Student: The target is a DNA-binding protein from Enterobacterales.

Target sequence: MSVWLTAKECASLPGMPGREHNVRNKLDKYAGGNTEYRRRREGTKAFEYHIDCLPDVARAAVQSRMARQVLAETST

Starting minibinder: HPELRRLRREQMAELRILKGELEAAQRIPMTGGQARASARRADKLIRIAIRQLRNPALSKRLRAFNTIAVVALRFIKRQIILDAAREAAAQ

Predicted structure:
Amino acid sequence: MSVWLTAKECASLPGMPGREHNVRNKLDKYAGGNTEYRRRREGTKAFEYHIDCLPDVARAAVQSRMARQVLAETST
Amino acid sequence: HPELRRLRREQMAELRILKGELEAAQRIPMTGGQARASARRADKLIRIAIRQLRNPALSKRLRAFNTIAVVALRFIKRQIILDAAREAAAQ
Repeated sequence: MSVWLTAKECASLPGMPGREHNVRNKLDKYAGGNTEYRRRREGTKAFEYHIDCLPDVARAAVQSRMARQVLAETST
Repeated sequence: HPELRRLRREQMAELRILKGELEAAQRIPMTGGQARASARRADKLIRIAIRQLRNPALSKRLRAFNTIAVVALRFIKRQIILDAAREAAAQ
């Protein structure tokens, strides 16, 4: 069960640097070249990072957003 | 696809109950029993989502939704368990 984010998508999250290149450097350190945690987004030159690469506060923010999205499905 | 319709109907019913339980918990913390029941509901919802994802006839939109749902429900379950542990420690 996989959620994958680009460095740009992560830059807006709490606990992440505001600039994309700093975000990329931070995420690359976590992934360590492991394809289980970093992959090339299909059709682009950009890398995606597995949600597990994120600091706890950033990961929680993504997960909270997803929880709100899922629970909101009951209104449709 | 009757099975997919049935799974979706069950999913929505259980999600509505879970949403109500979580909203109620914002006002009055869950008891240990309530937390265990809500965690079991989250587990059931994860199973329903995975069962839909295993079906090749699942629409693109519902495939995207159910992929997110598995991650979201694991997070929700974890938060239920953590909140219950914090409440017990405050006793």

All structures and binding effects here are predicted by computation rather than measured.

What do I68V and A72G do in the binder's third helix?

Tutor: Predicted affinity increases, and this candidate becomes the running best. V68 keeps the contact with target M66 and adds Q69, while G72 only grazes the M66, A67 and V70 that alanine rested against. Binder L73 now meets target V70, and binder K19 trades contact with L71 for a hydrogen bond to T74. Smaller side chains may let the helices settle differently, though neither substitution can be credited alone.

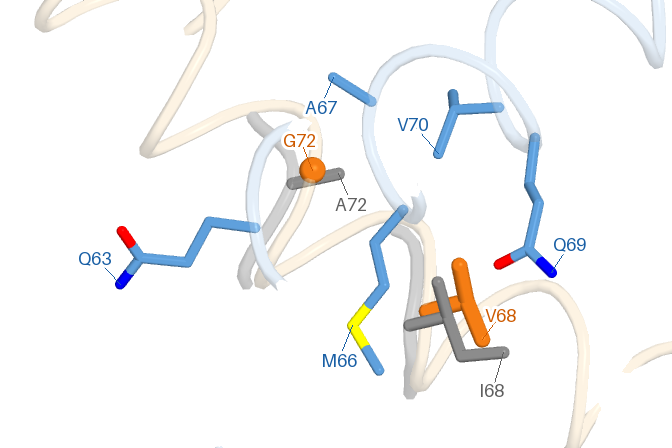
A72G and I68V near target M66, A67, Q69 and V70, with old side chains gray, new ones orange and target residues blue. The close-ups each come from a single predicted structure, whose polar contacts are dashed; the text counts only contacts that most of the models share.

Student: What about R16Q in the first helix, with F65D in the third?

Tutor: The modelled interface deteriorates. Q16 hardly reaches target T74. The F65 ring lay against target V70 and E73, whereas aspartate puts a negative charge beside E73. Repulsion may explain why binder R61 also loses its salt bridge to that glutamate.

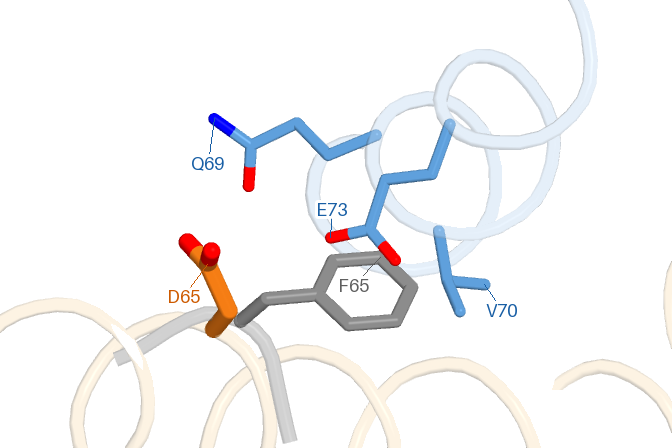
F65D beside target Q69, V70 and E73.

Student: And F65I with V71Q?

Tutor: Predicted affinity decreases sharply, and no reliable binding arrangement emerges. Binder V71, in the third helix, sat against target V3 and M66. Polar glutamine may suit that greasy patch poorly, but the ring at 65 is gone too.

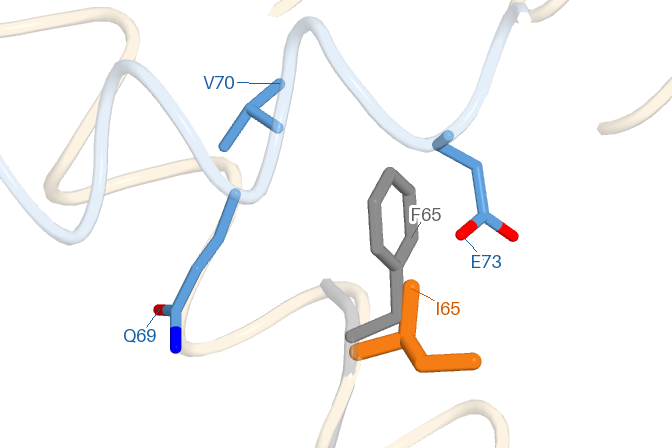
F65I laid onto the earlier design's pose, near target Q69, V70 and E73.

Student: How do M12P and L73V fare?

Tutor: They are predicted to be strongly deleterious, leaving the binder's placement uncertain. M12 touched target E73 and T74, and L73 touched target V70. Proline lacks the backbone NH that a helix needs, so it plausibly distorts the first helix.

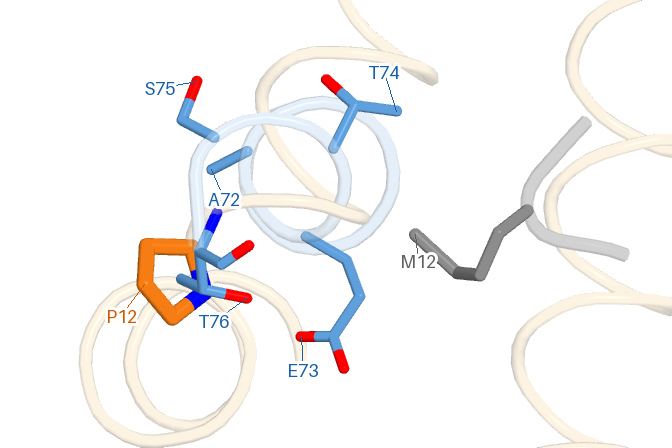
M12P laid onto the earlier design's pose, near target E73, T74 and S75.

Student: What happens with R16K and F75Y?

Tutor: The pair is predicted to be neutral, so the running best stays. Lysine keeps the positive charge and the contact with target T74. In the third helix, Y75 still lies against target Q63 and S64, though it loses A60. Both preserve the original chemistry, which may be why little changes.

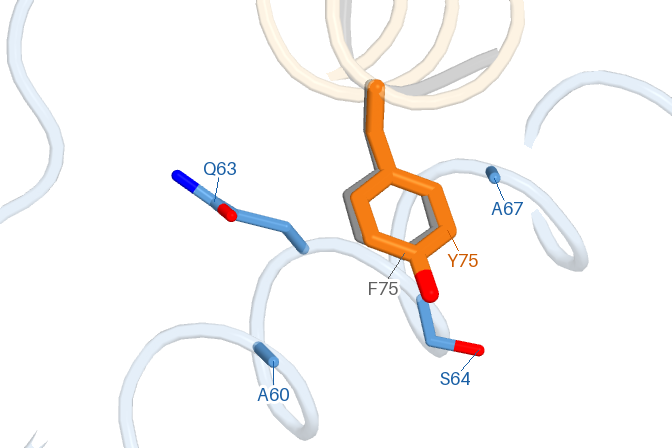
F75Y with target A60, Q63, S64 and A67.

Student: Suppose both phenylalanines become leucine, F65L and F75L?

Tutor: Predicted affinity decreases. L65 keeps target E73 but loses V70, and L75 keeps Q63 and S64 but loses A60. The R61 salt bridge to target E73 also disappears. Hydrophobicity alone seems insufficient, perhaps because leucine covers less surface than a ring.

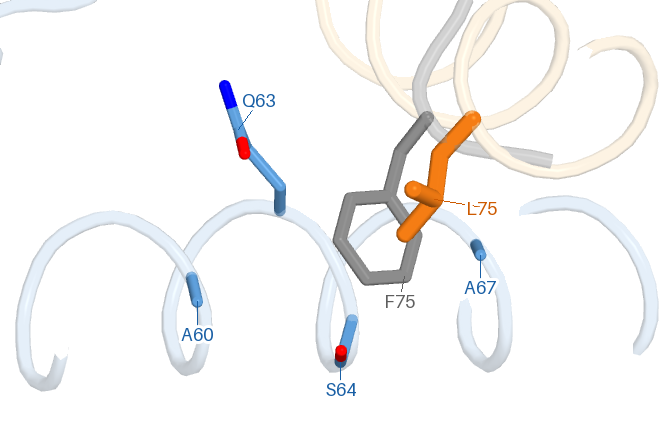
F75L with target A60, Q63, S64 and A67.

Student: What of L53E, in the second helix, with L73R?

Tutor: The modelled interface deteriorates severely, with no dependable complex to inspect. The leucines touched target M1 and V70, respectively. Both partners are nonpolar, so burying charges against them is probably costly.

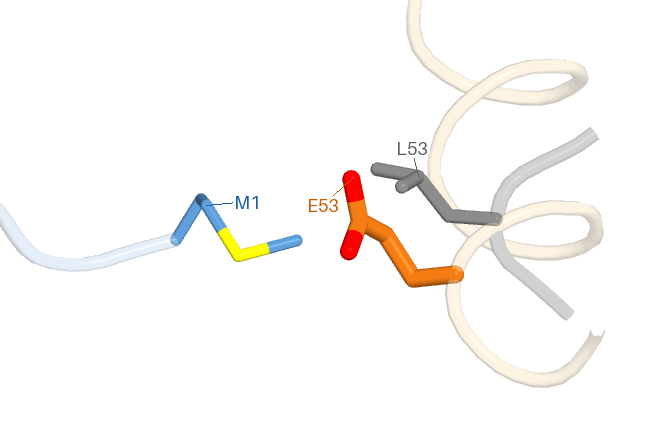
L53E laid onto the earlier design's pose, near target M1.

Student: And F65H with V68F?

Tutor: Predicted affinity falls steeply. H65 holds target E73 but loses V70, while F68 touches M66 and Q69 as valine did. On the first helix, binder K19 loses its hydrogen bond to target T74, and L22 leaves L71. Extra bulk at 68 or polarity at 65 may shift the binder.

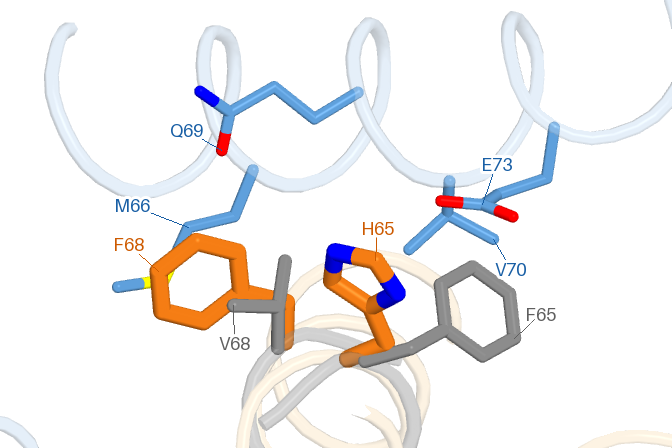
V68F and F65H with target M66, Q69, V70 and E73.

Student: What does A13R do alongside F75Y?

Tutor: The modelled interface is about as good as before. Position 13, in the first helix, makes no lasting target contact as alanine or arginine, which probably explains the tolerance. Y75 again keeps target Q63 and S64 without A60.

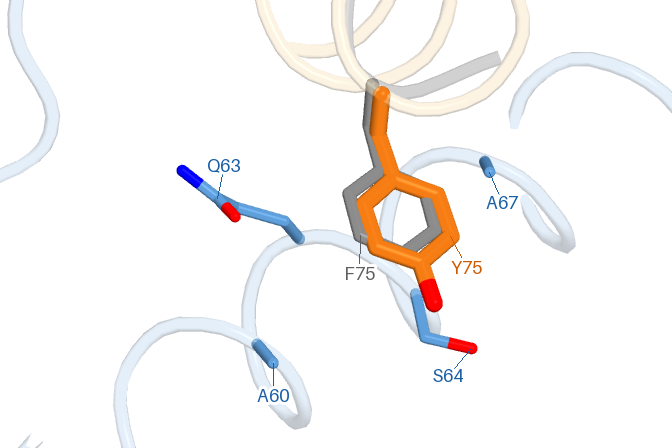
F75Y near target A60, Q63, S64 and A67.

Student: How about K19E and F65M?

Tutor: This candidate is predicted to be highly deleterious, and its docking is unresolved. Binder K19 hydrogen-bonded to target T74 and S75. Glutamate reverses the charge and cannot donate those bonds, while methionine removes the ring beside target V70. Either could be responsible.

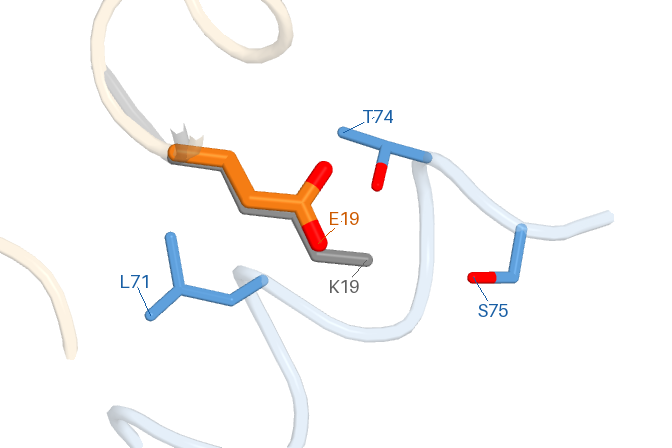
K19E laid onto the earlier design's pose, near target L71, T74 and S75.

Student: And L15H with A69L?

Tutor: Predicted affinity drops greatly, without a trustworthy bound structure. L15 on the first helix and A69 on the third both touched target V70, with L15 also reaching T74. Histidine adds polarity and leucine adds bulk, either of which might spoil a snug nonpolar fit.

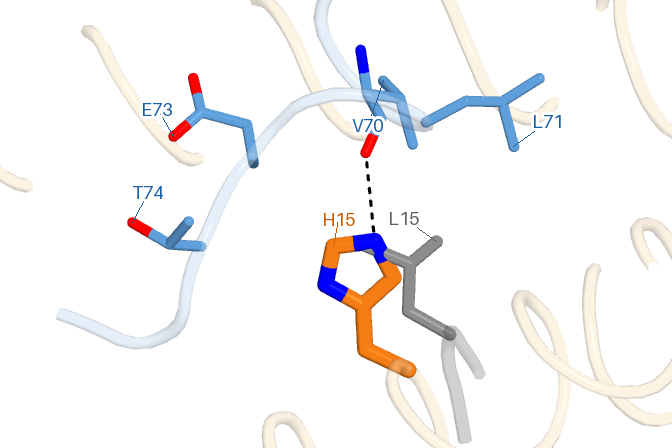
L15H with target V70, L71, E73 and T74.

Student: What follows from V70R and R74E in the binder's third helix?

Tutor: The modelled interface deteriorates drastically, and the binder has no well-defined position. Its V70 rested on target M1, which R74 only brushed. Arginine may be too large and charged for that spot, though the charge reversal at 74 could also matter.

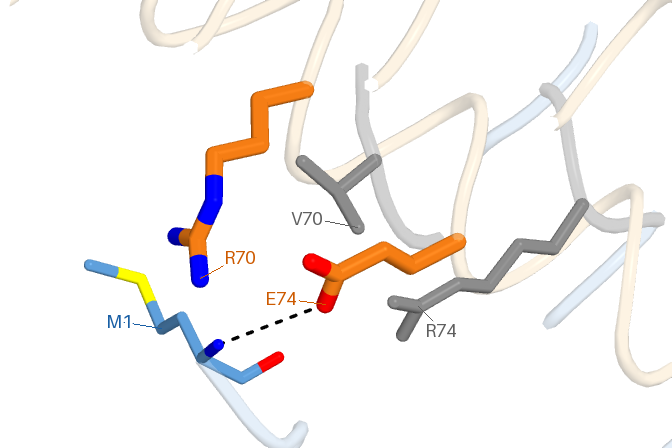
V70R and R74E near target M1.

Student: What about F65K with L73Y?

Tutor: They are predicted to be deleterious. Although lysine might be expected to attract target E73, K65 scarcely reaches it and loses V70. Y73 retains the contact with target V70. Binder K19 trades its hydrogen bond to S75 for one to the L71 backbone, and F75 gains target A67, but these gains apparently fail to compensate.

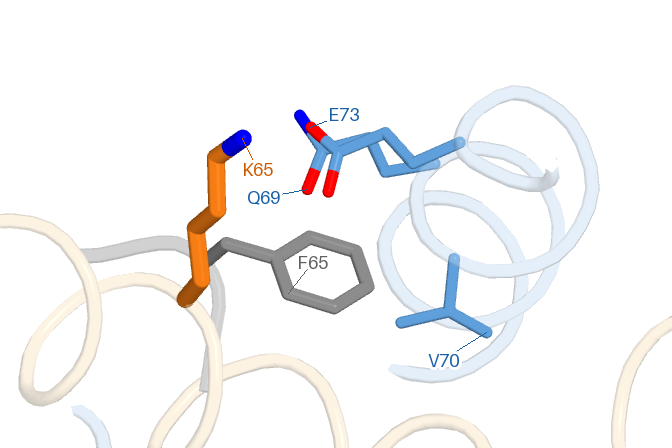
F65K beside target Q69, V70 and E73.

Student: And K19R with F75Y?

Tutor: Predicted affinity is essentially unchanged. Arginine, also a long, positive donor, preserves the hydrogen bonds to target T74 and S75. Y75 stays against target Q63 and S64, so its hydroxyl seems tolerated without evident benefit.

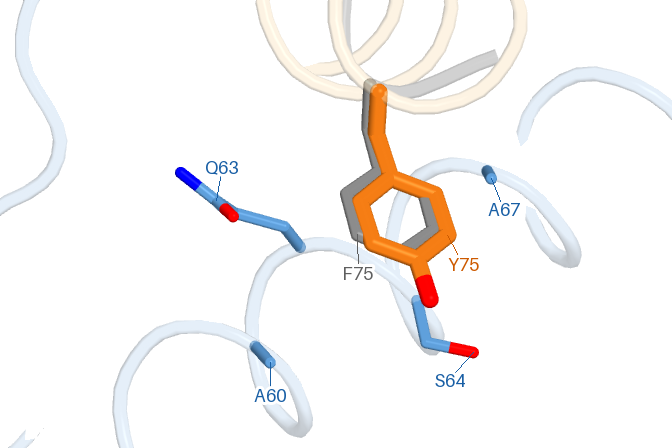
F75Y alongside target A60, Q63, S64 and A67.

Student: What do T67Y and V68T do in the third helix?

Tutor: The modelled interface improves, making this the running best. Threonine at 67 touched only target M1, whereas tyrosine also reaches S2 and hydrogen-bonds to its backbone. T68 keeps target M66 but loses Q69, and binder L73 leaves target V70. The firmer grip on the target's N-terminal loop is a plausible cause, though the substitutions are not separated.

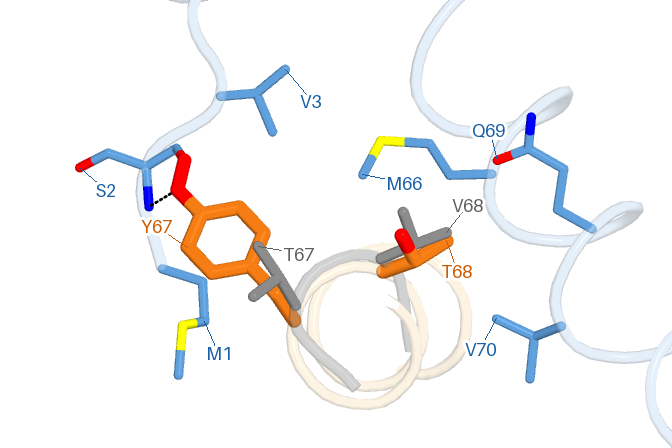
V68T and T67Y with target M1, S2, V3, M66, Q69 and V70.

Student: From there, how do F65Y and T68R fare?

Tutor: Predicted affinity decreases. Y65 keeps target V70 and E73 and adds a hydrogen bond to the V70 backbone, while R68 still touches M66. However, binder K19 loses its bond to target T74, and L22 leaves L71. The same losses accompanied F68, hinting that bulk at 68 displaces the first helix.

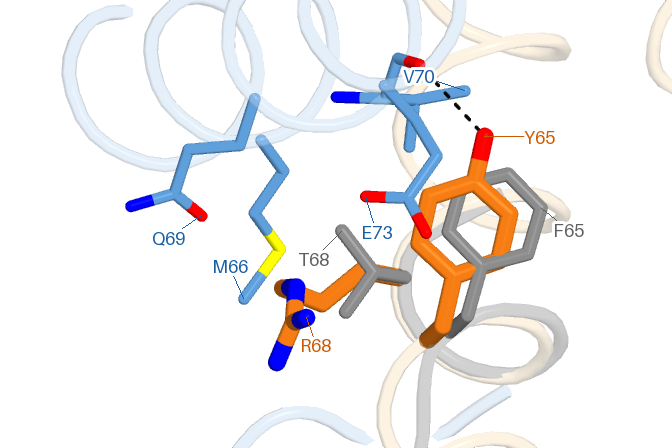
F65Y and T68R with target M66, Q69, V70 and E73.

Student: And L22Q with V70A?

Tutor: The pair is predicted to be deleterious. Binder L22 sat against target L71, which glutamine only skims. A70 still touches target M1, and binder L73 regains target V70. Losing the leucine-to-leucine contact may be the cost, though alanine also offers less nonpolar surface.

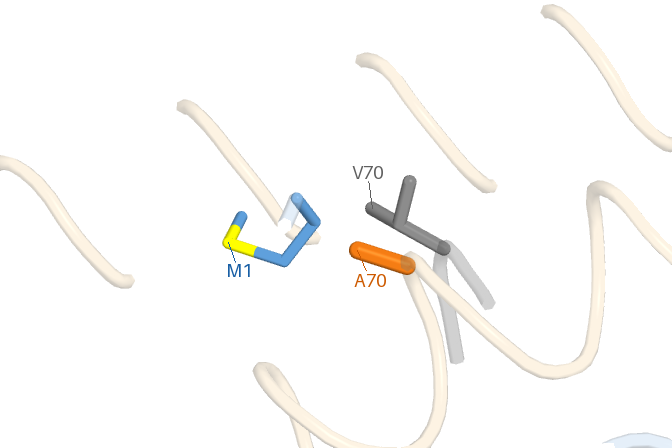
V70A beside target M1.

Student: What about R61D and F65N, both in the third helix?

Tutor: The modelled interface deteriorates greatly. D61 makes no steady contact, so that salt bridge to target E73 is gone. N65 touches and hydrogen-bonds to E73 but gives up V70. The new bond seems a poor exchange for the charge pair and the ring.

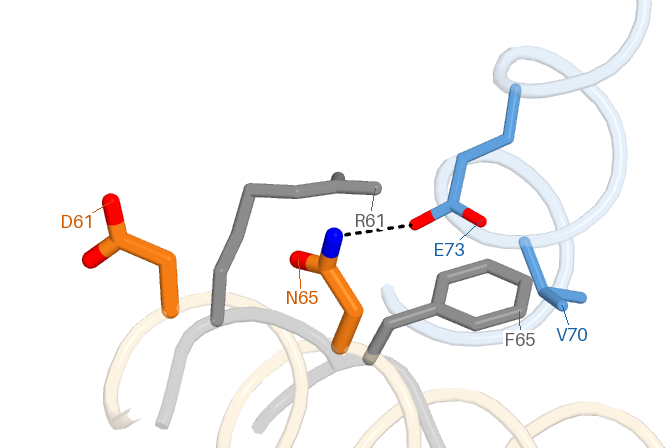
F65N and R61D near target V70 and E73.

Student: And K19Y with R74H?

Tutor: Predicted affinity decreases dramatically, and no convincing complex forms in the model. A rigid tyrosine may not reproduce lysine's hydrogen bonds to target T74 and S75. Binder R74 had only a glancing contact with target M1, so the contacts say little about histidine's role.

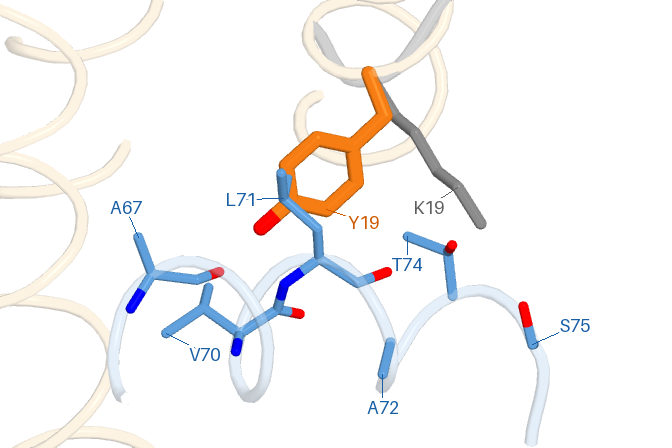
K19Y laid onto the earlier design's pose, near target L71, T74 and S75.

Student: Which design is best overall, and what does this target want?

Tutor: The best carries T67Y, I68T and A72G relative to the start. Its predicted affinity is far higher, and its interface is modelled with confidence.

Final sequence: HPELRRLRREQMAELRILKGELEAAQRIPMTGGQARASARRADKLIRIAIRQLRNPALSKRLRAFNYTAVVGLRFIKRQIILDAAREAAAQ

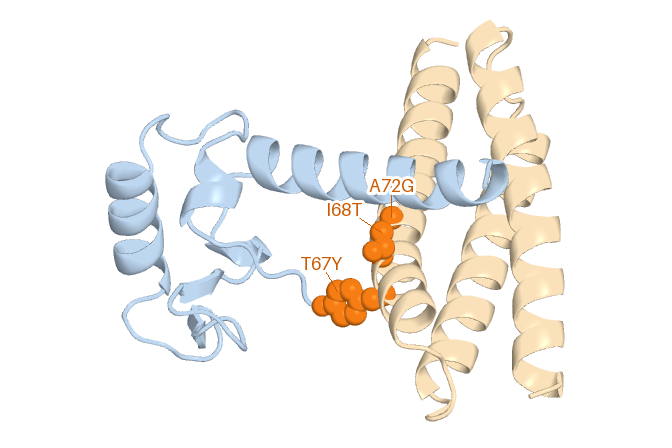
The final complex, with the target pale blue, the binder pale orange and side chains that differ from the start as orange spheres.

Tutor: The predictions favor nonpolar cover for the target's helix, with binder L15, F65 and A69 against V70, L22 and I76 against L71, and V71 against V3 and M66. Every candidate replacing F65 fares worse, although each carries another substitution too.

Around that core, they favor positive R8 and R61 beside target E73, lysine or arginine at 19 for T74 and S75, and R78 hydrogen-bonding to Q63. Position 75 accepts phenylalanine or tyrosine. At the target's N-terminus, they favor Y67 with nonpolar L53 and V70 from the binder, and along the third helix, small residues at 68 and 72.

They disfavor acidic residues near target E73, charged or polar replacements at the nonpolar contacts, bulk at 68 or 69, and proline within the first helix. Because substitutions come in pairs, these preferences remain inferences.